Side-chain replacements in a minibinder against a Bacteroidales lipocalin-like protein

The target was a lipocalin-like domain-containing protein from Bacteroidales: MLSSTACSSDDETEKSEAFDYETTFLAHEWQISALYQRVGSIFIDVKEAPLFCSFTSDAISFSETTEVNHFDEGGKITQTTTEIIPCGHYTYLIKENKIQIDNQIFTITDNNGTLVLQNEDWKLVLVEK

The starting design was a 92-residue minibinder: MSEEELRRLFRELLDALLSTSPEEFRERVRRMIREGKVSREDAIEGLAQLYKYVYRHGYKPSPPVFYREFSAEAKERLELLKRIIIELQEEQ

Predicted complex (target, then binder):
């Protein structure tokens, strides 16, 4: 009935003003839905396998999954299993809307719950797992 | 460009990348555009798909996410593809 309330806007504003990305990062496991590398004016998604990250108070850990096929004597696949492969473990530091991971600094933006980490070379798109 | 057309372009570009010199490859791409066989935008799309392919297949298993190591051959191919993509973008 009263459509003049700004509750939705206030929620979005408080989220932006808080810059509490560490709490958000720690609250979830993350899927990296795209791993972009910049080439001129375009970004090329160079992710090869499902890619994930998770945070502790001290570190960010990356992992990917790969499928391992098992074959019979005739070369037919009899079973496929999923293996988790660690692919990075780094310290991080968050200050306002920036996160430093190892020696790279990214700007954090929040696109309706999707977090984007971007610098001149890379863009990572993080979606809650 | 249709998905089938993109797959054909990709295969043609991949075969050329593997079988020609860098200069010959670059000239072949530019000739395809000049002759109207592919638009500049579609060529960039095909080259981006080829870049992704070389990136995925040119590094050691289980690499660090940011510090991937590539064979010397893959590095050269990635740099060639970057250069051509950037050239085509700048000629708009």
């Amino acid at each position: 009935m009263l459509s003049s309330t700004a509750c939705s806007s206030d929620d979005e504003t408080e989220k932006s003003e808080a810059f509490d990305y560490e709490t958000t990062f720690l609250a979830h496991e993350w899927q990296i839905s795209a791993l972009y590398q910049r080439v001129g004016s375009i970004f090329i998604d160079v992710k090869e396998a499902p890619l994930f990250c998770s945070f502790t108070s001290d570190a960010i850990s990356f992992s990917e999954t790969t499928e391992v096929n098992h074959f019979d004597e005739g070369g037919k696949i009899t079973q496929t299993t999923t293996e988790i492969i660690p692919c990075g473990h780094y310290t991080y530091l968050i200050k306002e809307n920036k996160i430093q991971i190892d020696n790279q600094i990214f700007t954090i933006t929040d696109n309706n719950g999707t977090l984007v980490l971007q610098n001149e070379d890379w863009k990572l798109v993080l979606v809650e797992k | 460009m249709s998905e089938e057309e993109l797959r054909r372009l990709f295969r043609e570009l991949l075969d050329a990348l593997l079988s020609t010199s860098p200069e010959e490859f670059r000239e072949r791409v530019r000739r395809m555009i000049r002759e109207g066989k592919v638009s500049r935008e579609d060529a960039i799309e095909g080259l981006a798909q080829l870049y992704k392919y070389v990136y995925r297949h040119g590094y050691k298993p289980s690499p660090p996410v940011f510090y991937r190591e590539f064979s010397a051959e893959a590095k050269e191919r990635l740099e060639l593809l970057k250069r051509i993509i950037i050239e085509l973008q700048e000629e708009q």

The site lay largely on the target's β-strands. It included a stretch from Leu35 to Glu48, with a loop at Gly40 and Ser41, and hydrophobic residues such as Leu51, Phe62, Tyr90 and Trp122. All structures and changes in binding described here were computed, not measured. The starting binder could not be placed reliably on the target.

Gln89→Asn, in the binder's fourth helix, left predicted affinity about the same. The amide side chain became shorter, but neither version had a dependable pose from which to read contacts.

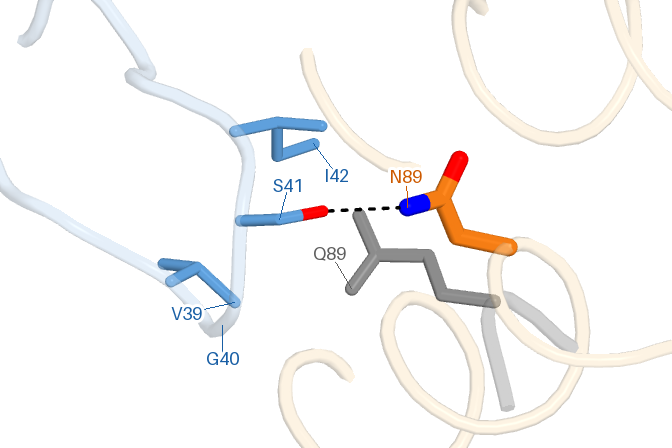
Gln89→Asn near target Val39, Gly40, Ser41 and Ile42, with the old side chain gray, the new one orange and target residues blue. Only one of the repeated predictions is pictured each time, with dashes for its possible hydrogen bonds; some don't hold up in repeat predictions, and the text doesn't count them.

Phe66→Leu + Ile86→Val, in a binder loop and the fourth helix respectively, also made no clear difference in silico. Both side chains shrank while staying hydrophobic, and the placement remained uncertain.

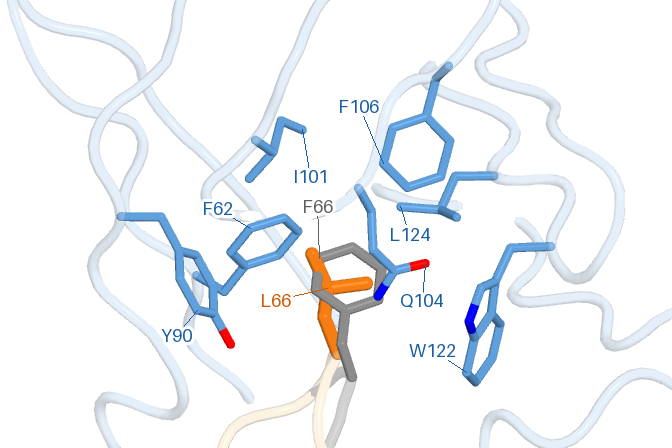
Phe66→Leu with target Phe62, Tyr90, Gln104, Phe106 and Trp122.

Ala48→Tyr, in the third helix, was predicted to bind more weakly than the start. A methyl group became a bulky aromatic ring, but with both poses unresolved, no contact could explain the loss.

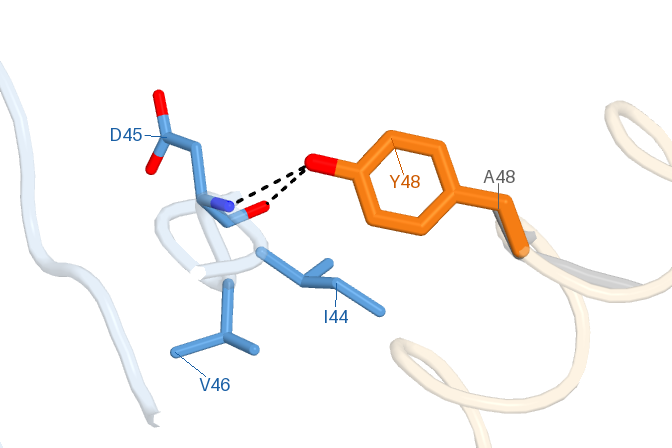
Ala48→Tyr beside target Ile44, Asp45 and Val46, with the old binder laid onto the new pose.

Val65→Gly, in the loop between the third and fourth helices, raised predicted affinity. The binder now had a credible pose, in which Gly65 only grazed target Cys87. The gain probably came from removing an obstructing side chain or freeing the backbone to bend. This became the best design so far, and the next replacements were made on it.

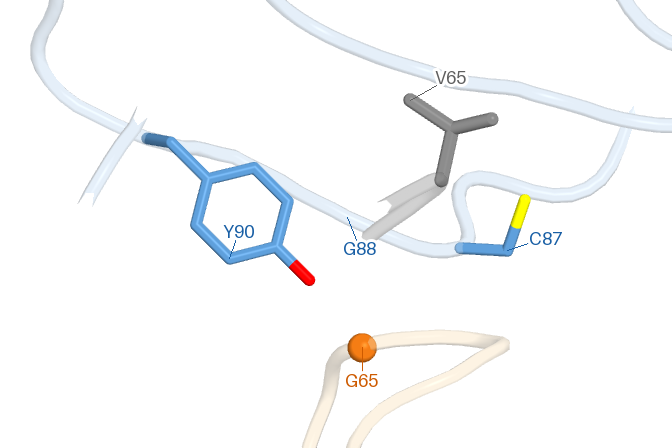
Val65→Gly near target Cys87, Gly88 and Tyr90, with the old binder laid onto the new pose.

Ser62→Arg, in the same loop, was expected neither to help nor to hurt. The serine had no consistent partner, and the arginine merely brushed target Glu64 and Cys87. A positive charge near that glutamate apparently added little without a firm pairing.

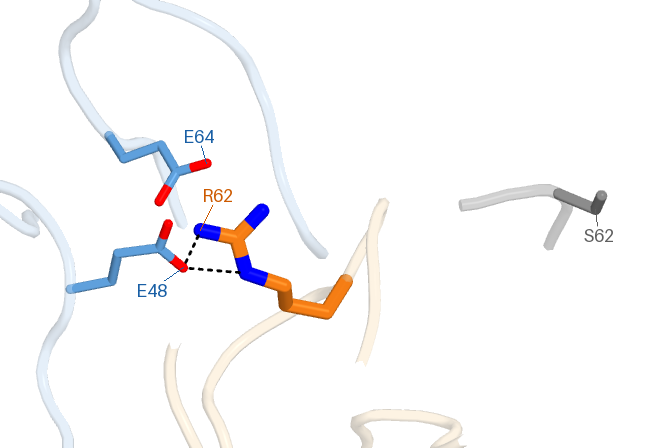
Ser62→Arg with target Glu48 and Glu64, the old binder laid onto the new pose.

Ile86→Gln underperformed the best design so far in silico. The isoleucine had rested against target Gly40, and with glutamine the pose became unreliable. Glycine leaves its backbone exposed, and a nonpolar side chain may cover that surface better than an amide does.

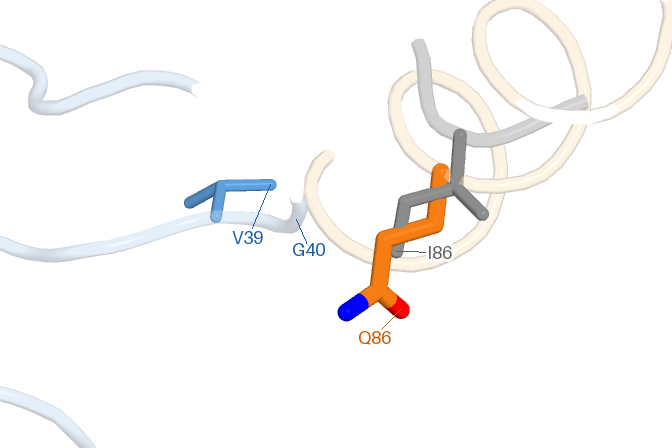
Ile86→Gln opposite target Val39 and Gly40.

With Arg56→Tyr, in the third helix, predicted affinity held steady. Both side chains lay against target Glu48, suggesting that the arginine's charge was not essential there.

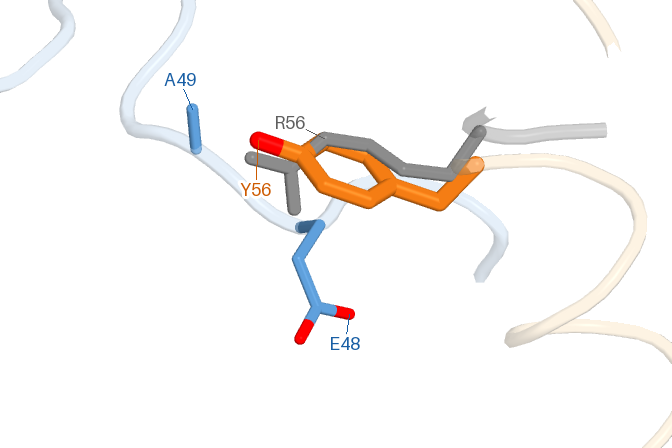
Arg56→Tyr next to target Glu48 and Ala49.

Gly65→Tyr was expected to hurt binding. Where glycine had hardly reached the target, tyrosine contacted Leu35, Leu51 and Cys87 and hydrogen-bonded to Glu64. Binder Pro64 also met target Tyr90, but binder Tyr55 lost its contact with target Trp122. Since both valine and tyrosine fared worse than glycine, room or backbone freedom at this position seemed to matter more than added contacts.

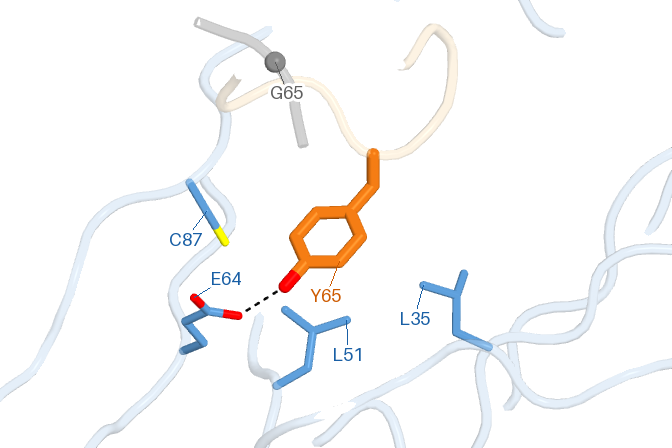
Gly65→Tyr among target Leu35, Leu51, Glu64 and Cys87, with the old binder laid onto the new pose.

Tyr55→Phe + Arg68→Ile, in the third helix and the following loop, performed about as well in silico as the best design so far. Phenylalanine kept the tyrosine's contacts with target Val46 and Trp122, so the hydroxyl looked dispensable. Neither residue at position 68 engaged the target consistently. Elsewhere, binder Ile86 gained contact with target Val39, while binder Phe66 left target Leu35.

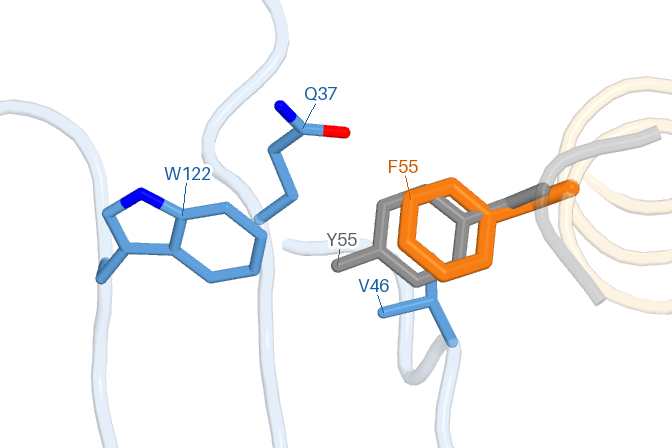
Tyr55→Phe with target Gln37, Val46 and Trp122.

Ile86→Ser lowered predicted affinity. As with glutamine, a polar residue displaced the isoleucine over target Gly40, and the binder no longer settled into a clear pose. Long and short polar side chains thus both did worse, pointing to a need for hydrophobic character. Valine had been tested only alongside another replacement, before the binder had a defined pose.

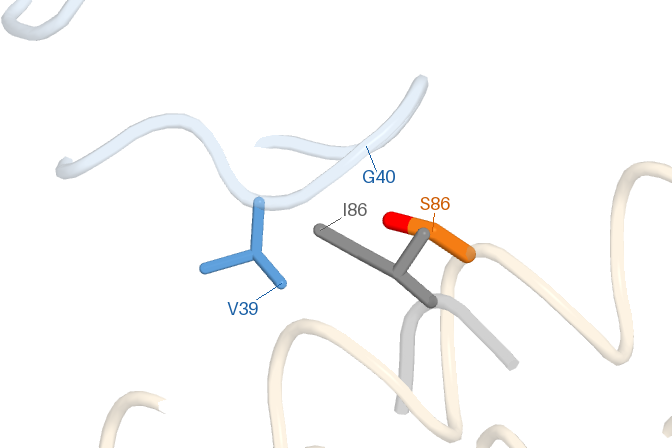
Ile86→Ser facing target Val39 and Gly40.

Gln89→Gly was predicted to bind more weakly. The glutamine had hydrogen-bonded to both the backbone and side chain of target Ser41, whereas glycine made no lasting contact. Binder Ile85 and Ile86 picked up target Ile42 and Val39 respectively, but binder Tyr55 lost target Trp122 and binder Phe66 lost target Phe62. The missing hydrogen bonds were a likely cause, perhaps together with glycine's tendency to loosen a helix. The neutral result for asparagine had come in a binder with no established contacts to lose.

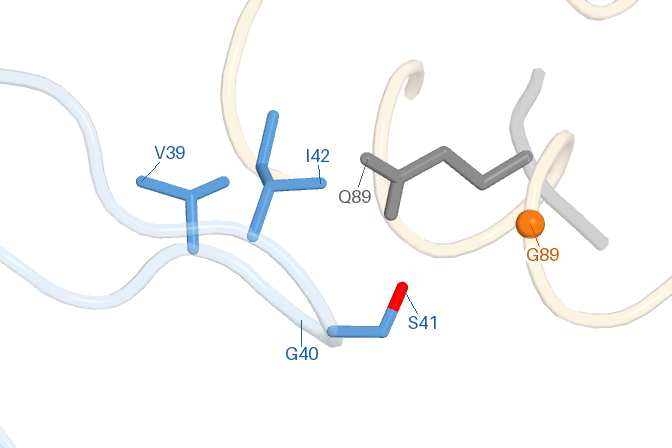
Gln89→Gly beside target Val39, Gly40, Ser41 and Ile42.

For Ile85→Val, also in the fourth helix, predicted affinity was lower. The isoleucine had leaned on target Val39, and shortening it by one carbon left the pose in doubt. Its full reach may have been needed to close this hydrophobic contact.

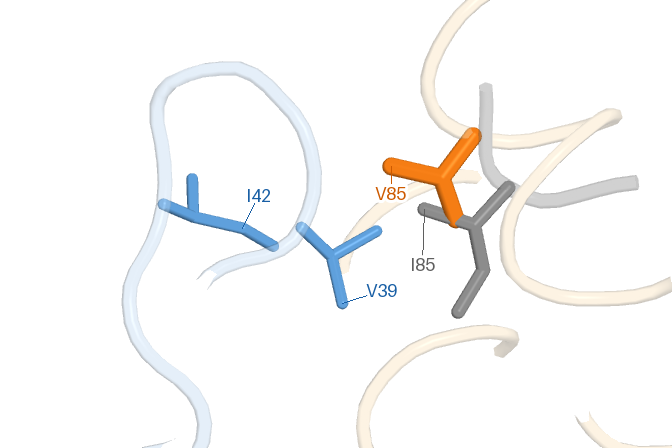
Ile85→Val near target Val39 and Ile42.

Ala48→Glu + Tyr51→Asp, both in the third helix, was predicted to bind far more weakly. Binder Ala48 had sat against target Ile44, while binder Tyr51 had covered target Gln37, Val39 and Ile44 and hydrogen-bonded to Gln37. The new design had no trustworthy pose. Burying carboxylates against this mostly hydrophobic surface was probably costly, as was losing the ring, though the effects of the two replacements could not be separated.

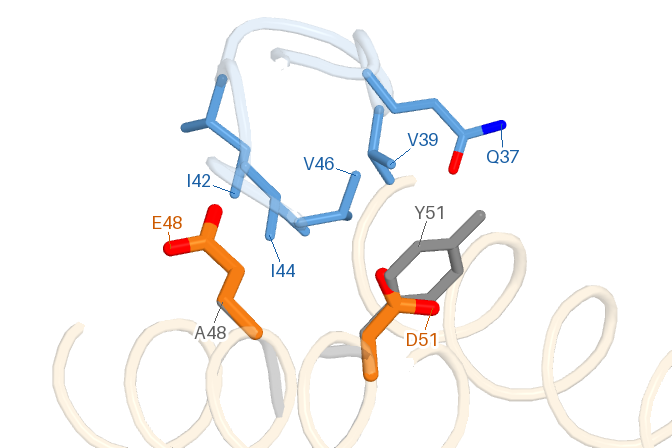
Ala48→Glu + Tyr51→Asp with target Gln37, Val39, Ile42, Ile44 and Val46, the variant laid onto the earlier design's pose.

Arg56→His brought no appreciable change in predicted affinity. Histidine kept the contact with target Glu48 and added a hydrogen bond to it, while also touching target Val46 and bonding to its backbone. The contacts did not explain why this brought no gain. With arginine, tyrosine and histidine all comparable, the position appeared tolerant.

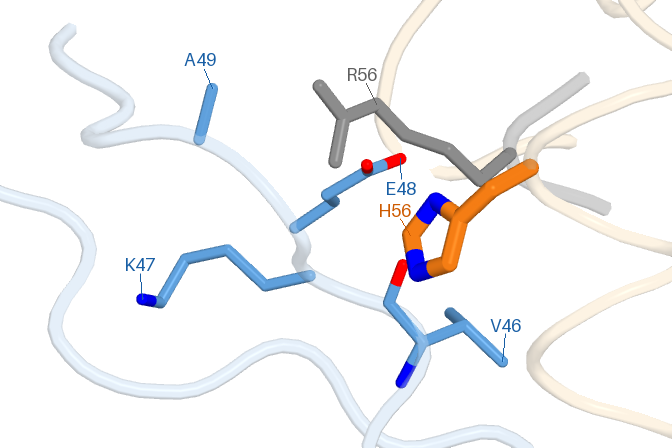
Arg56→His alongside target Val46, Lys47, Glu48 and Ala49.

Tyr51→Phe + Tyr59→Ala was predicted to bind more tightly. Phenylalanine gave up the hydrogen bond to target Gln37, but kept the contacts with Gln37, Val39 and Ile44 and extended them to Val46. Position 59, in the binder's loop, had no stable partner before or after. Binder Ile86 gained target Val39, and binder Lys52 lost target Asp45. A fully nonpolar ring may have suited the strand surface better, but neither replacement was tested alone, so neither could take the credit. Both were carried forward with Gly65 as the best design so far.

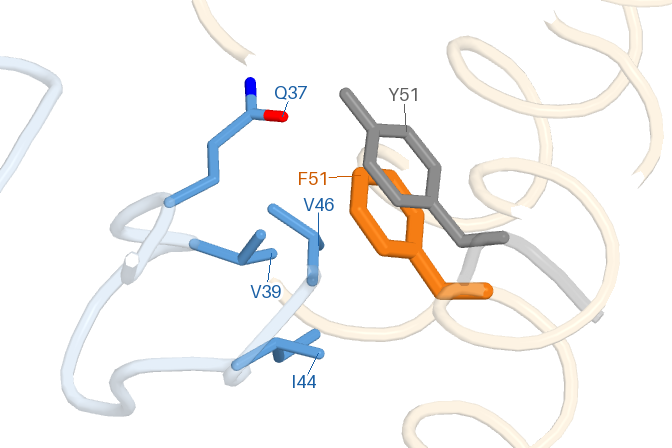
Tyr51→Phe against target Gln37, Val39, Ile44 and Val46.

Ala48→Lys underperformed that design in silico. The alanine had fitted against target Ile44, whereas lysine contacted Ile42 instead, and binder Gln89 lost its close contact and backbone hydrogen bond with target Ser41. Every design with a larger residue here, whether aromatic, acidic or basic, had done worse, which suggested that the helix needed a small side chain to approach closely.

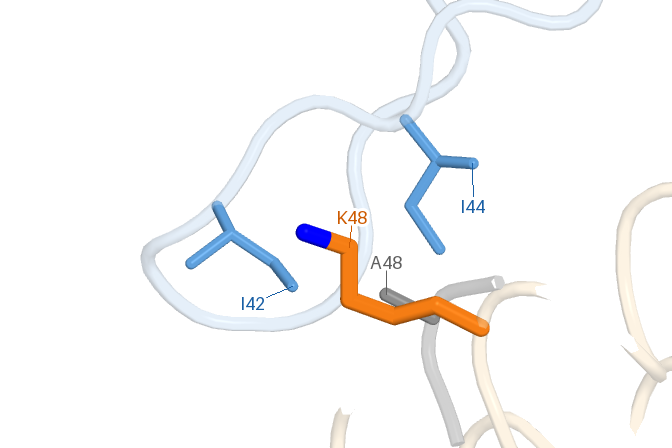
Ala48→Lys with target Ile42 and Ile44.

Phe66→Pro gave a much higher predicted affinity. The phenylalanine had contacted target Gln104, Phe106, Trp122 and Leu124, of which proline retained only Gln104 and Trp122. Elsewhere, binder Lys52 reached target Ile44, binder Arg56 hydrogen-bonded to the backbone of target Val46, and binder Pro61 met target Ile85. Proline restricts the backbone and may have held the loop in a shape that seated the whole binder better. Leucine, tried earlier in a pair and without a defined pose, would have offered no such constraint. The proline was kept.

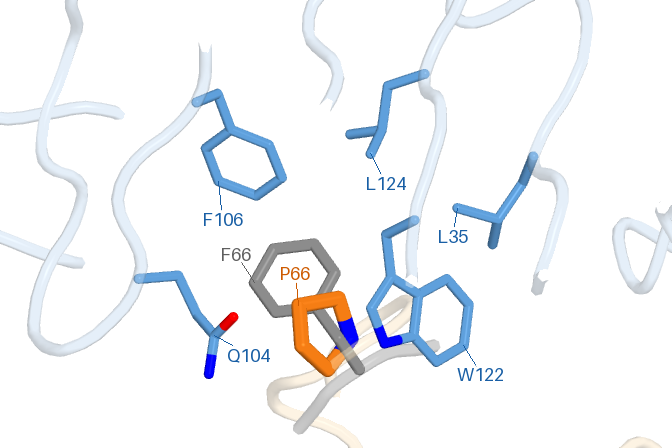
Phe66→Pro near target Leu35, Gln104, Phe106, Trp122 and Leu124.

The best design overall carried Tyr51→Phe + Tyr59→Ala + Val65→Gly + Phe66→Pro. It had a confidently modelled interface and was predicted to bind far more tightly than the start: MSEEELRRLFRELLDALLSTSPEEFRERVRRMIREGKVSREDAIEGLAQLFKYVYRHGAKPSPPGPYREFSAEAKERLELLKRIIIELQEEQ

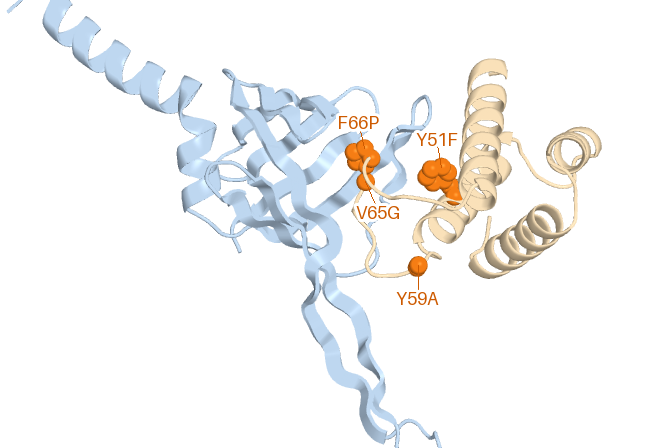
The final complex, with the target pale blue, the binder pale orange and side chains that differ from the start shown as orange spheres.

For this target, the predictions favored a close hydrophobic fit along the strand carrying Val39 and its neighbor carrying Ile44. On the binder's third helix, that meant a small alanine at 48, a nonpolar ring at 51, and an aromatic residue at 55 against target Val46 and Trp122. Position 56, beside target Glu48, accepted varied side chains. The fourth helix did best with isoleucines at 85 and 86 over target Val39 and Gly40, and a glutamine at 89 to hydrogen-bond with target Ser41.

In the binder's loop, the predictions favored glycine at 65 and proline at 66. Around them in the final model, binder Lys60 formed a salt bridge with target Glu48, binder Pro64 lay against target Leu51 and Phe62, and binder Tyr67 met target Tyr90, Ile101 and Gln104, although none of these three was varied. The changes to avoid were bulk at binder positions 48 and 65, shortening at 85, polar residues at 86, loss of the side chain at 89, and acidic residues placed together at 48 and 51.